Designing a nanobody against a PemK/MazF family toxin

A phenylalanine on a strand of the target lies at the heart of this site, with polar loops and a helix rich in large side chains nearby. The target is a PemK/MazF family toxin from a type II toxin-antitoxin system, and the binder is a nanobody.

Target sequence: MNNKYELGDIVWVKNILNKQSSININHLFVIISNNGEAIPVEYFGFVVSSNLSKSKFNSKFEYNEPLNKSSSNHLIKDSIVKCDVPYNIKSSEINYKIGSVDIEDLLRFLNSYKKFLKSN

Starting nanobody: QVQLQESGGGLVQAGGSLRLSCAASGTFSRFNPFGWYRQAPGKQREWVAGIFFPVFTVYADFVKGRFTISRDNAKNTVFLQMNSLKPEDTAVYYCNRKIGGGEEPLPPWGKGTQVTVSS

Co-folded model of the target and the binder:
């Protein structure tokens, strides 16, 4: 099934393959870029997690951004977006889209990532 | 395990140019962000430039358009083109990956490449 996902889409991903991040299995991701083809086969995303007790999703990390549930994003719980670890996601790994973030949230996440890139 | 090797430094007069290279070996992904850093004697290492997939680049304010970071994914190499060099650019230059909080440790820093700009 050849779906095209847009920037800001929140997607459920199975069978994560990026071992550098230590992410093992199913997670939500916000799509922030793709491989530039008309029908992308690869995407780039930030993890969305409501498990705020895990250390890497702690709100104290500088580049973790809040994302509250809303009618458009369809989150069940208020969550954190980890903006300092981009993941490569193959289109075949995306199970389905649950919703979207608005442009203001997307820009906030990208700005947090830019700050990370500028850090020492 | 990624290993990084910097090269391309040297002695150049003020106003001159140099092109630094950062060759990566081992496991390498075009999605990994990279940064160039520099350390002058007696100073802390400071960030110079970063590159983020697909092509976006960011620079420290002191660069003021004089440096350009780029990458050649086929060669697993990141570059820093330095133009209009000034004596205050004298430092050892290093490259490394940018790794987020709670992730694997950074690769070891390389030996760097010396850039010396004479007045």
């Amino acid at each position: 099934m050849n779906n095209k996902y847009e920037l800001g889409d929140i997607v459920w991903v199975k069978n994560i393959l990026n071992k550098q991040s230590s992410i093992n299995i199913n997670h939500l991701f916000v799509i922030i870029s793709n491989n530039g083809e008309a029908i992308p086969v690869e995407y780039f995303g930030f993890v969305v997690s409501s498990n705020l007790s895990k250390s890497k999703f702690n709100s104290k990390f500088e580049y973790n951004e809040p994302l509250n549930k809303s009618s458009s994003n369809h989150l069940i719980k208020d969550s954190i977006v980890k903006c300092d670890v981009p993941y490569n996601i193959k289109s075949s790994e995306i199970n389905y889209k649950i919703g979207s973030v608005d442009i203001e949230d997307l820009l906030r996440f990208l700005n947090s990532y830019k700050k990370f890139l500028k850090s020492n | 395990q990624v290993q990084l090797q910097e090269s391309g430094g040297g002695l150049v007069q003020a106003g001159g140019s140099l092109r630094l290279s950062c060759a990566a070996s081992g496991t390498f992904s075009r999605f990994n962000p990279f940064g160039w850093y520099r350390q002058a004697p007696g100073k802390q290492r400071e960030w110079v430039a970063g590159i983020f997939f697909p092509v976006f680049t960011v620079y420290a304010d002191f660069v003021k358009g004089r440096f350009t970071i780029s990458r050649d994914n086929a060669k697993n190499t990141v570059f820093l083109q330095m133009n209009s060099l000034k004596p205050e650019d004298t430092a050892v230059y290093y490259c490394n990956r940018k790794i987020g909080g709670g992730e694997e440790p950074l690769p070891p820093w390389g030996k760097g490449t010396q850039v010396t700009v004479s007045s």

That phenylalanine is the target's F44, with each chain numbered sequentially rather than by an antibody scheme. Every structure and binding change here is a computational prediction, not an observation. Each trial modifies the template, meaning the best design so far.

1. We begin in the binder's CDR3, where I99 grazes target F116 and G100 lies at the edge of target D84, V85 and F116. Is the I99->T/G100->S variant predicted to bind more strongly? No, it appears to bind more weakly, and the starting design remains the template. The variant cannot be placed reliably, so no contacts explain the loss, though the loop may need glycine's flexibility.

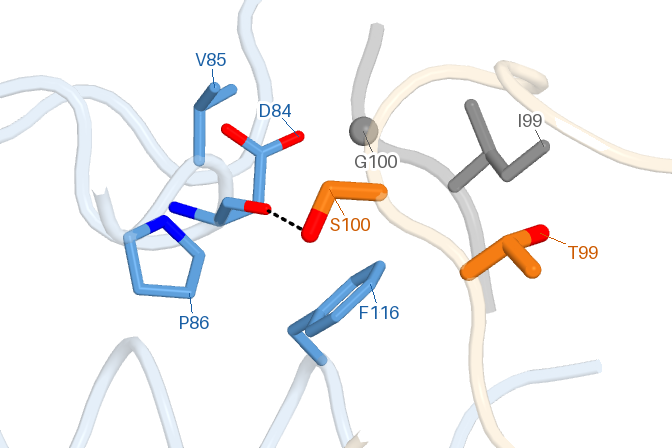
I99->T/G100->S near target D84, V85 and F116, with old side chains in gray, new ones in orange and target residues in blue. Each close-up shows one of several predicted models, with close polar atoms joined by dashes; the text counts only contacts that most of the models share.

2. Binder F31 in CDR1 rests against target E42, F44 and N88, while F53 in CDR2 skims target S33, N34 and N35. Which direction does predicted binding move with F31->D/F53->N? Upward, and this becomes the template. The binder shifts, D31 hydrogen bonds to the backbone and side chain of target N88, and N53 brushes target F44. Binder R30 also reaches target N88, and binder K98 bonds to the backbone of target F116. The strand around N88 seems to suit a hydrogen-bonding partner, although either replacement could drive the gain.

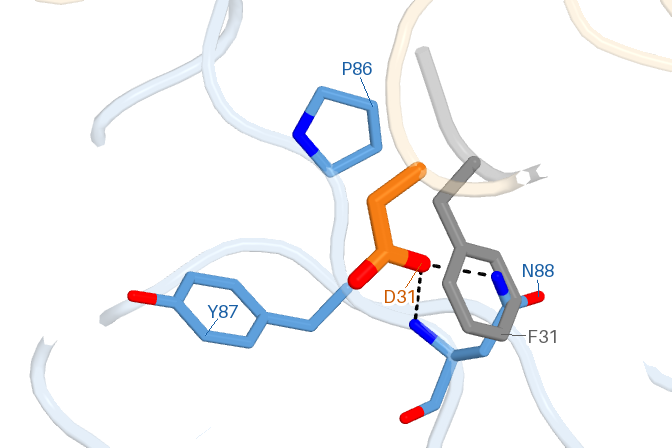
F31->D beside target P86, Y87 and N88, with the old binder overlaid on the new pose.

3. Binder R30 in CDR1 forms a salt bridge with target E42 and leans on N88, while binder N53 just reaches target F44. Is R30->E/N53->W expected to bind more tightly than the template does? No, far less tightly, so we drop it. No dependable pose emerges. Glutamate may repel target E42, and tryptophan may be too bulky beside F44.

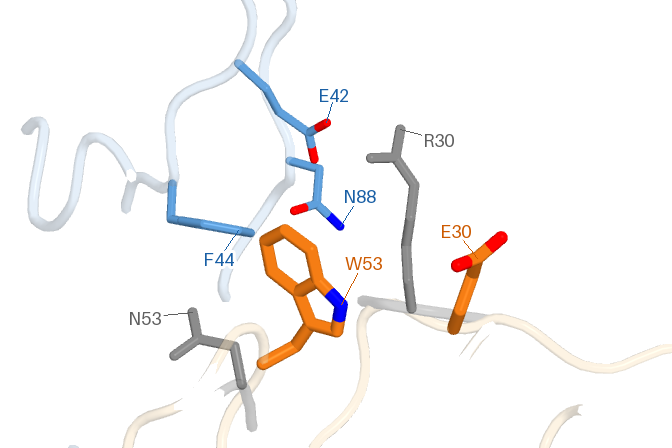
R30->E/N53->W overlaid on the earlier pose, near target E42, F44 and N88.

4. Binder D31 holds target N88 by hydrogen bonds, and binder G100 still skirts target D84, V85 and F116. Good or bad for predicted binding: D31->F/G100->D? Bad, and the template stands. The pose is uncertain, but a phenylalanine side chain cannot make those bonds, and a new aspartate may sit poorly near target D84.

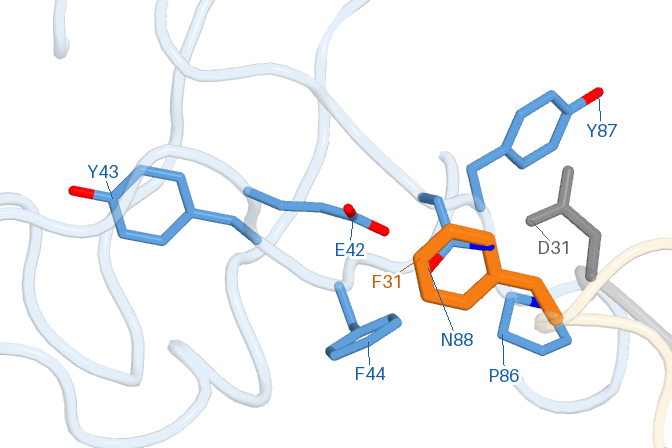
D31->F overlaid on the earlier pose, near target F44, Y87 and N88.

5. Binder P33 in CDR1 sits against target L117. In CDR3, K98 lies along target F116 and L117 and hydrogen bonds to S119 and the F116 backbone. Is P33->W/K98->Y predicted to bind more strongly? No, it appears to bind much more weakly and is discarded. The binder finds no convincing placement. Two large rings may crowd the end of the target helix while sacrificing the lysine's bonds.

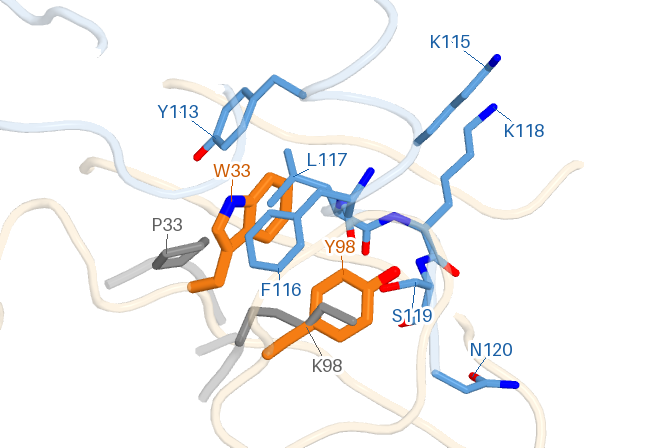
P33->W/K98->Y overlaid on the earlier pose, near target F116, L117 and S119.

6. Take binder P33 again, against target L117, along with binder I99, which grazes target F116. Which way does modelled binding move with P33->A/I99->L? Upward, and both replacements enter the template. A33 only brushes target Y113 and L117, and L99 stays marginal at F116. Binder E103 meets target V85, while target N88 loses its contact with binder R30 and its side-chain bond to binder D31. These contacts do not readily explain the gain; perhaps the loops settle more comfortably.

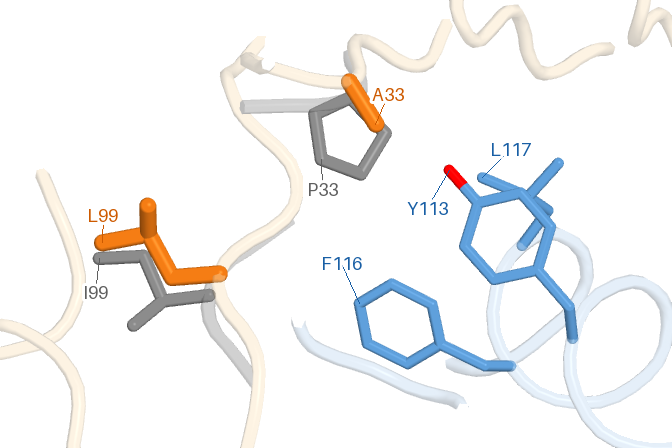
P33->A/I99->L beside target Y113, F116 and L117.

7. In CDR2, F52 nestles among target F44, P86 and Y113, while V55 hardly reaches target S33. Is F52->L/V55->D expected to bind more tightly than the template? Yes, more tightly, and we carry both forward. L52 keeps the same hydrophobic partners, and D55 meets target N35 and hydrogen bonds to the G36 backbone. A polar side chain plausibly suits that loop better than valine, though leucine may also contribute.

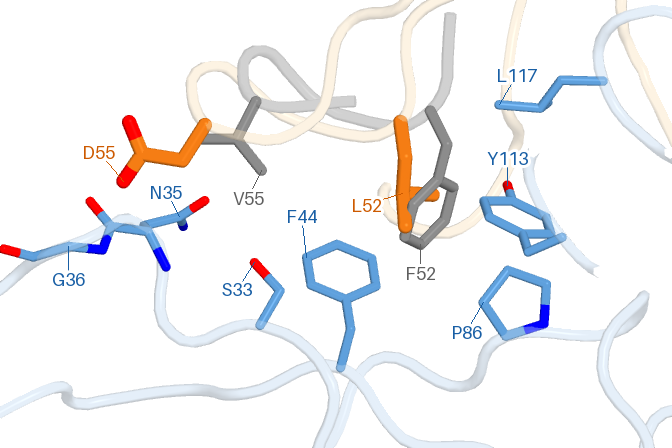
F52->L/V55->D among target N35, G36, F44, P86 and Y113.

8. Binder D31 now forms a salt bridge with target K19, lies against F44, Y87 and N88, and bonds to the N88 backbone. F56 in CDR2 covers L110, Y113, K114 and L117 on the target helix. Good or bad for computed binding: D31->I/F56->Y? Very bad, so the template stays. I31 touches only target V85, and Y56 keeps only Y113 and L117. Binder R30 trades its bridge to target E42 for contacts with I16, Y87 and N88. Lost polar pairing and reduced helix coverage could both be responsible.

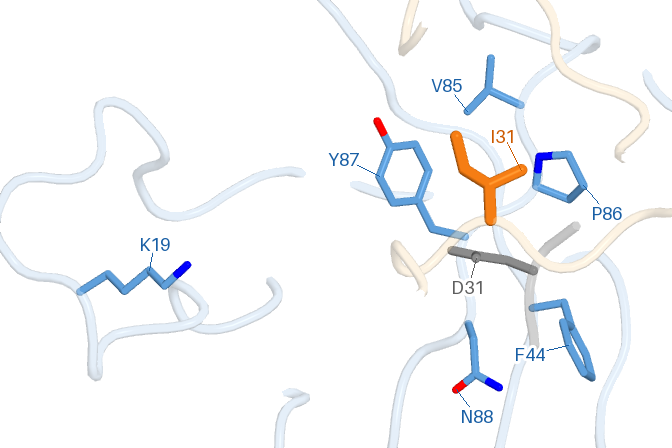
D31->I near target K19, F44, V85 and N88.

9. Binder A33 lightly touches target Y113 and L117, as binder L99 does target F116. Is A33->M/L99->Y predicted to bind more strongly? No, it appears far weaker, and we keep neither. There is no trustworthy pose to inspect. As in trial 5, a large residue at position 33 accompanies a steep loss, suggesting that light contact need not mean spare room.

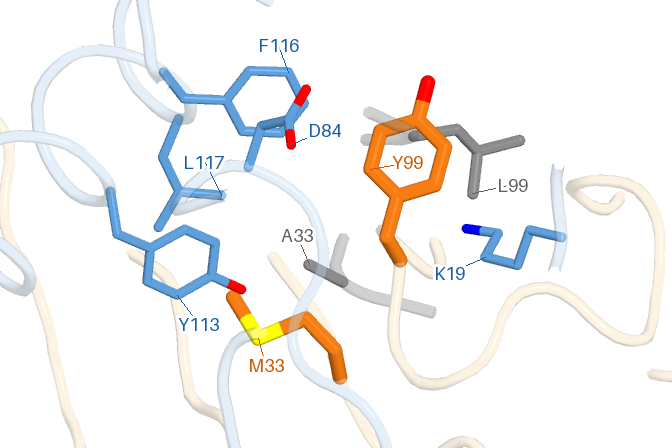
A33->M/L99->Y near target D84, Y113, F116 and L117.

10. Binder R30 forms a salt bridge with target E42 and touches N88, while E103 in CDR3 forms another with target K19. Which direction does predicted binding take with R30->S/E103->Y? Upward, giving a new template. S30 hydrogen bonds to target N88, and Y103 has no lasting contact. Elsewhere, binder D55, F56 and V58 gain contacts with target S33, I32 and K118 respectively, though F56 leaves L117. Both bridges seem dispensable, perhaps because CDR2 now seats better.

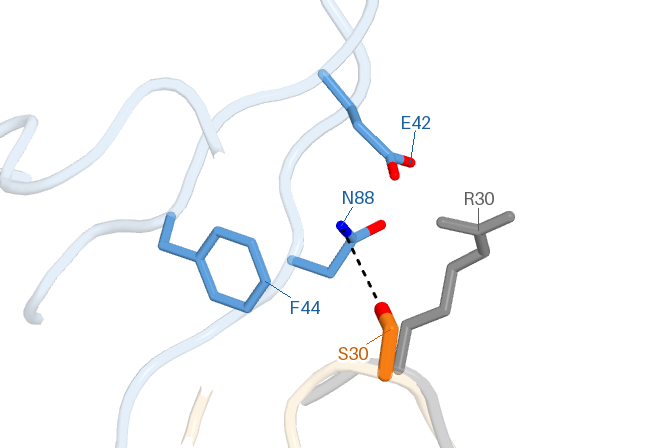
R30->S beside target E42, F44 and N88.

11. Binder S30 bonds to target N88, and binder F56 presses against target I32, L110, Y113 and K114. Is S30->N/F56->Y computed to bind more tightly than the template? No, less tightly, and it is set aside. N30 merely skims target E42, F44 and N88. Y56 retains target L110 and Y113 and gains L117, but loses I32 and K114. The missing hydrogen bond may matter, and the added hydroxyl may displace the ring.

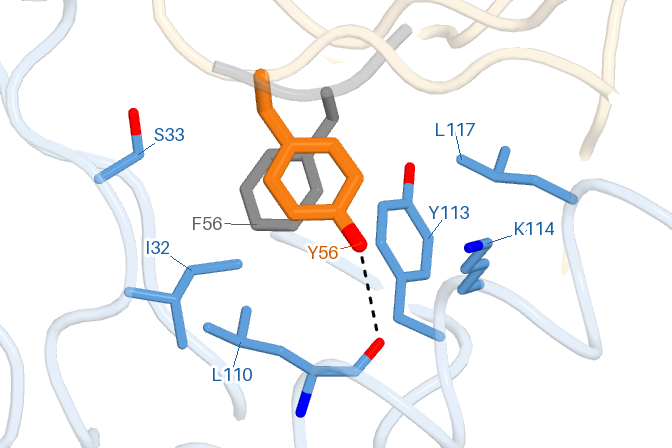
F56->Y among target I32, L110, Y113, K114 and L117.

12. Binder D31 pairs with target K19 and contacts F44, Y87 and N88, while binder L99 grazes target F116. Good or bad for predicted binding: D31->N/L99->I? Bad, leaving the template unchanged. N31 touches only target K19, without a salt bridge, and I99 still grazes F116. Binder N53 gains a bond to target N35 and binder F56 regains L117, but binder W47, F56 and V58 lose packing against target L117, I32 and K118 respectively. Since asparagine nearly matches aspartate in shape, the lost charge is a likely cause, though not an isolated one.

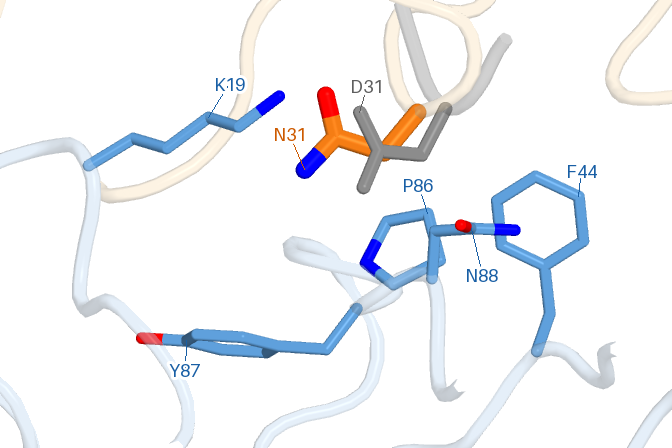
D31->N near target K19, F44, Y87 and N88.

13. Binder L52 sits among target F44, P86 and Y113, and binder L99 remains at the fringe of target F116. Is L52->Y/L99->A predicted to bind more strongly? No, it appears much weaker and goes no further. Its placement is unresolved. Phenylalanine was accommodated at 52, so tyrosine's hydroxyl may be unwelcome in this hydrophobic patch, or alanine may leave CDR3 poorly supported.

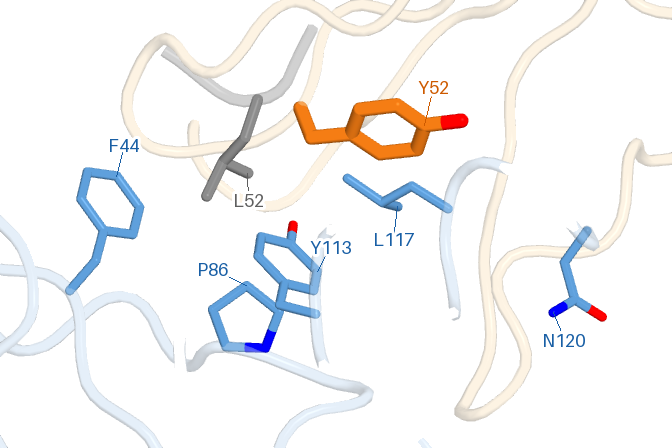
L52->Y beside target F44, P86 and Y113.

14. Return to binder D31, between target K19 and N88, and binder F56, against target I32 and the helix. Where does modelled binding go with D31->W/F56->L? Sharply downward, so the template holds. W31 contacts only target K19, and L56 only target Y113. Bulk apparently cannot stand in for aspartate's polar bonds, and leucine may be too small to span the helix face.

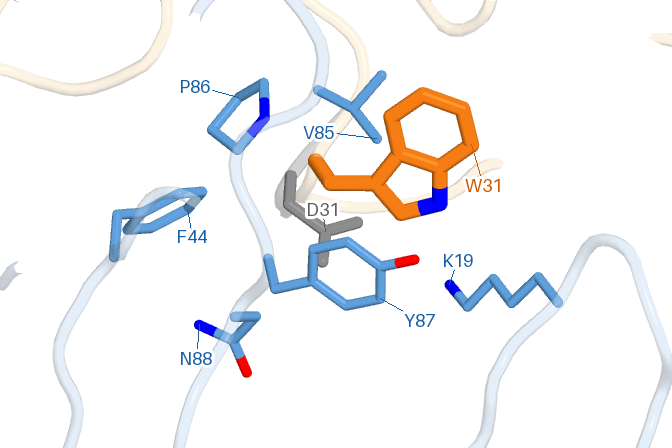
D31->W near target K19, F44, Y87 and N88.

15. Binder L52 contacts target F44, P86 and Y113, and binder D55 hydrogen bonds to target S33 and the G36 backbone. Is L52->I/D55->S expected to bind more tightly than the template? No, far less tightly, and neither is kept. I52 has the same partners, but S55 only brushes target S33, N35 and G36. Binder Y103 picks up target Q20, while binder V58 loses target K118. The vanished hydrogen bonds are the likelier cause, although isoleucine's branching could also hurt.

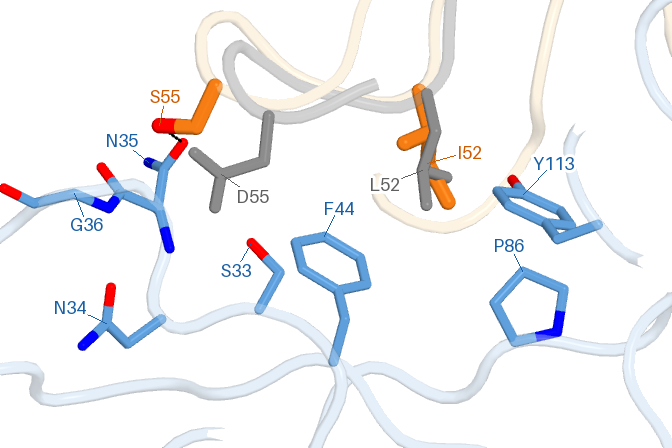
L52->I/D55->S among target S33, G36, F44, P86 and Y113.

16. Binder D31 links target K19 and N88, while the backbone of G101 in CDR3 bonds to target Q20 and D84. Good or bad for computed binding: D31->L/G101->A? Very bad, and we stay with the template. L31 makes no stable contact, and A101 keeps the bond to target D84 and meets K60 but loses Q20. Despite a few new contacts elsewhere, the CDR2 gains of trial 10 disappear. Losing the aspartate or stiffening CDR3 may unsettle the wider interface.

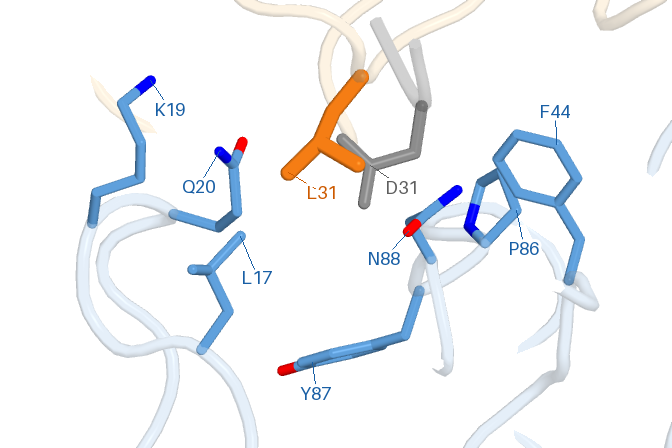
D31->L near target K19, Q20, F44 and N88.

17. Binder D31 has its partners at target K19 and N88, and binder G100 borders target D84, V85 and F116. Is D31->N/G100->L predicted to bind more strongly? No, it appears far weaker, and the template is retained. No reliable pose results. The loss exceeds that of trial 12, which also carries N31, suggesting that position 100 has little tolerance for a side chain.

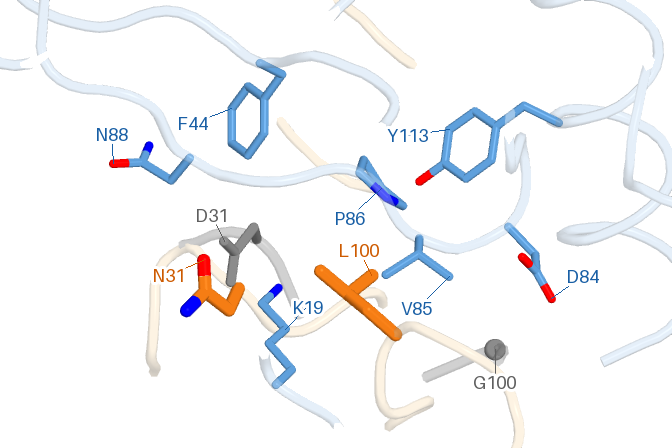
D31->N/G100->L near target K19, D84, V85 and N88.

The best design is therefore the template from trial 10, which is predicted to bind far better than the start. It carries R30->S/F31->D/P33->A/F52->L/F53->N/V55->D/I99->L/E103->Y.

Final nanobody: QVQLQESGGGLVQAGGSLRLSCAASGTFSSDNAFGWYRQAPGKQREWVAGILNPDFTVYADFVKGRFTISRDNAKNTVFLQMNSLKPEDTAVYYCNRKLGGGYEPLPPWGKGTQVTVSS

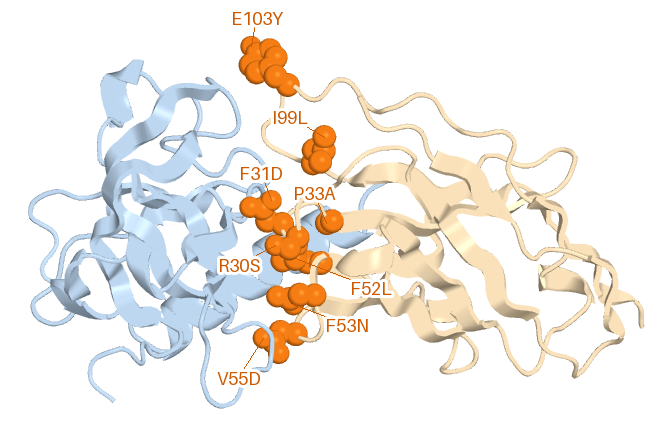
The whole final complex, with the target in pale blue, the binder in pale orange and side chains that differ from the start as orange spheres.

So what does this target want from a binder? Replacements always come in pairs here, so each preference is an inference. The predictions favor aspartate at binder position 31, pairing with target K19 and the N88 backbone, and another at 55, bonding to target S33 and G36. Small polar residues accompany them, with binder S30 at target N88 and binder N53 at target S33. For hydrophobic contact, they favor leucine at 52 against target F44, P86 and Y113, and phenylalanine at 56 across target I32 and the helix. Binder V58, K98 and framework W47 hold the helix end, though W47 and V58 are never varied, and the backbone of binder G101 holds target Q20 and D84.

The predictions disfavor giving up either aspartate, putting bulky residues at 33, placing tyrosine at 52 or 56, shrinking F56, or replacing the binder's glycines at 100 and 101. Overall, they favor well-placed polar groups around a close-fitting hydrophobic center over added bulk at the interface.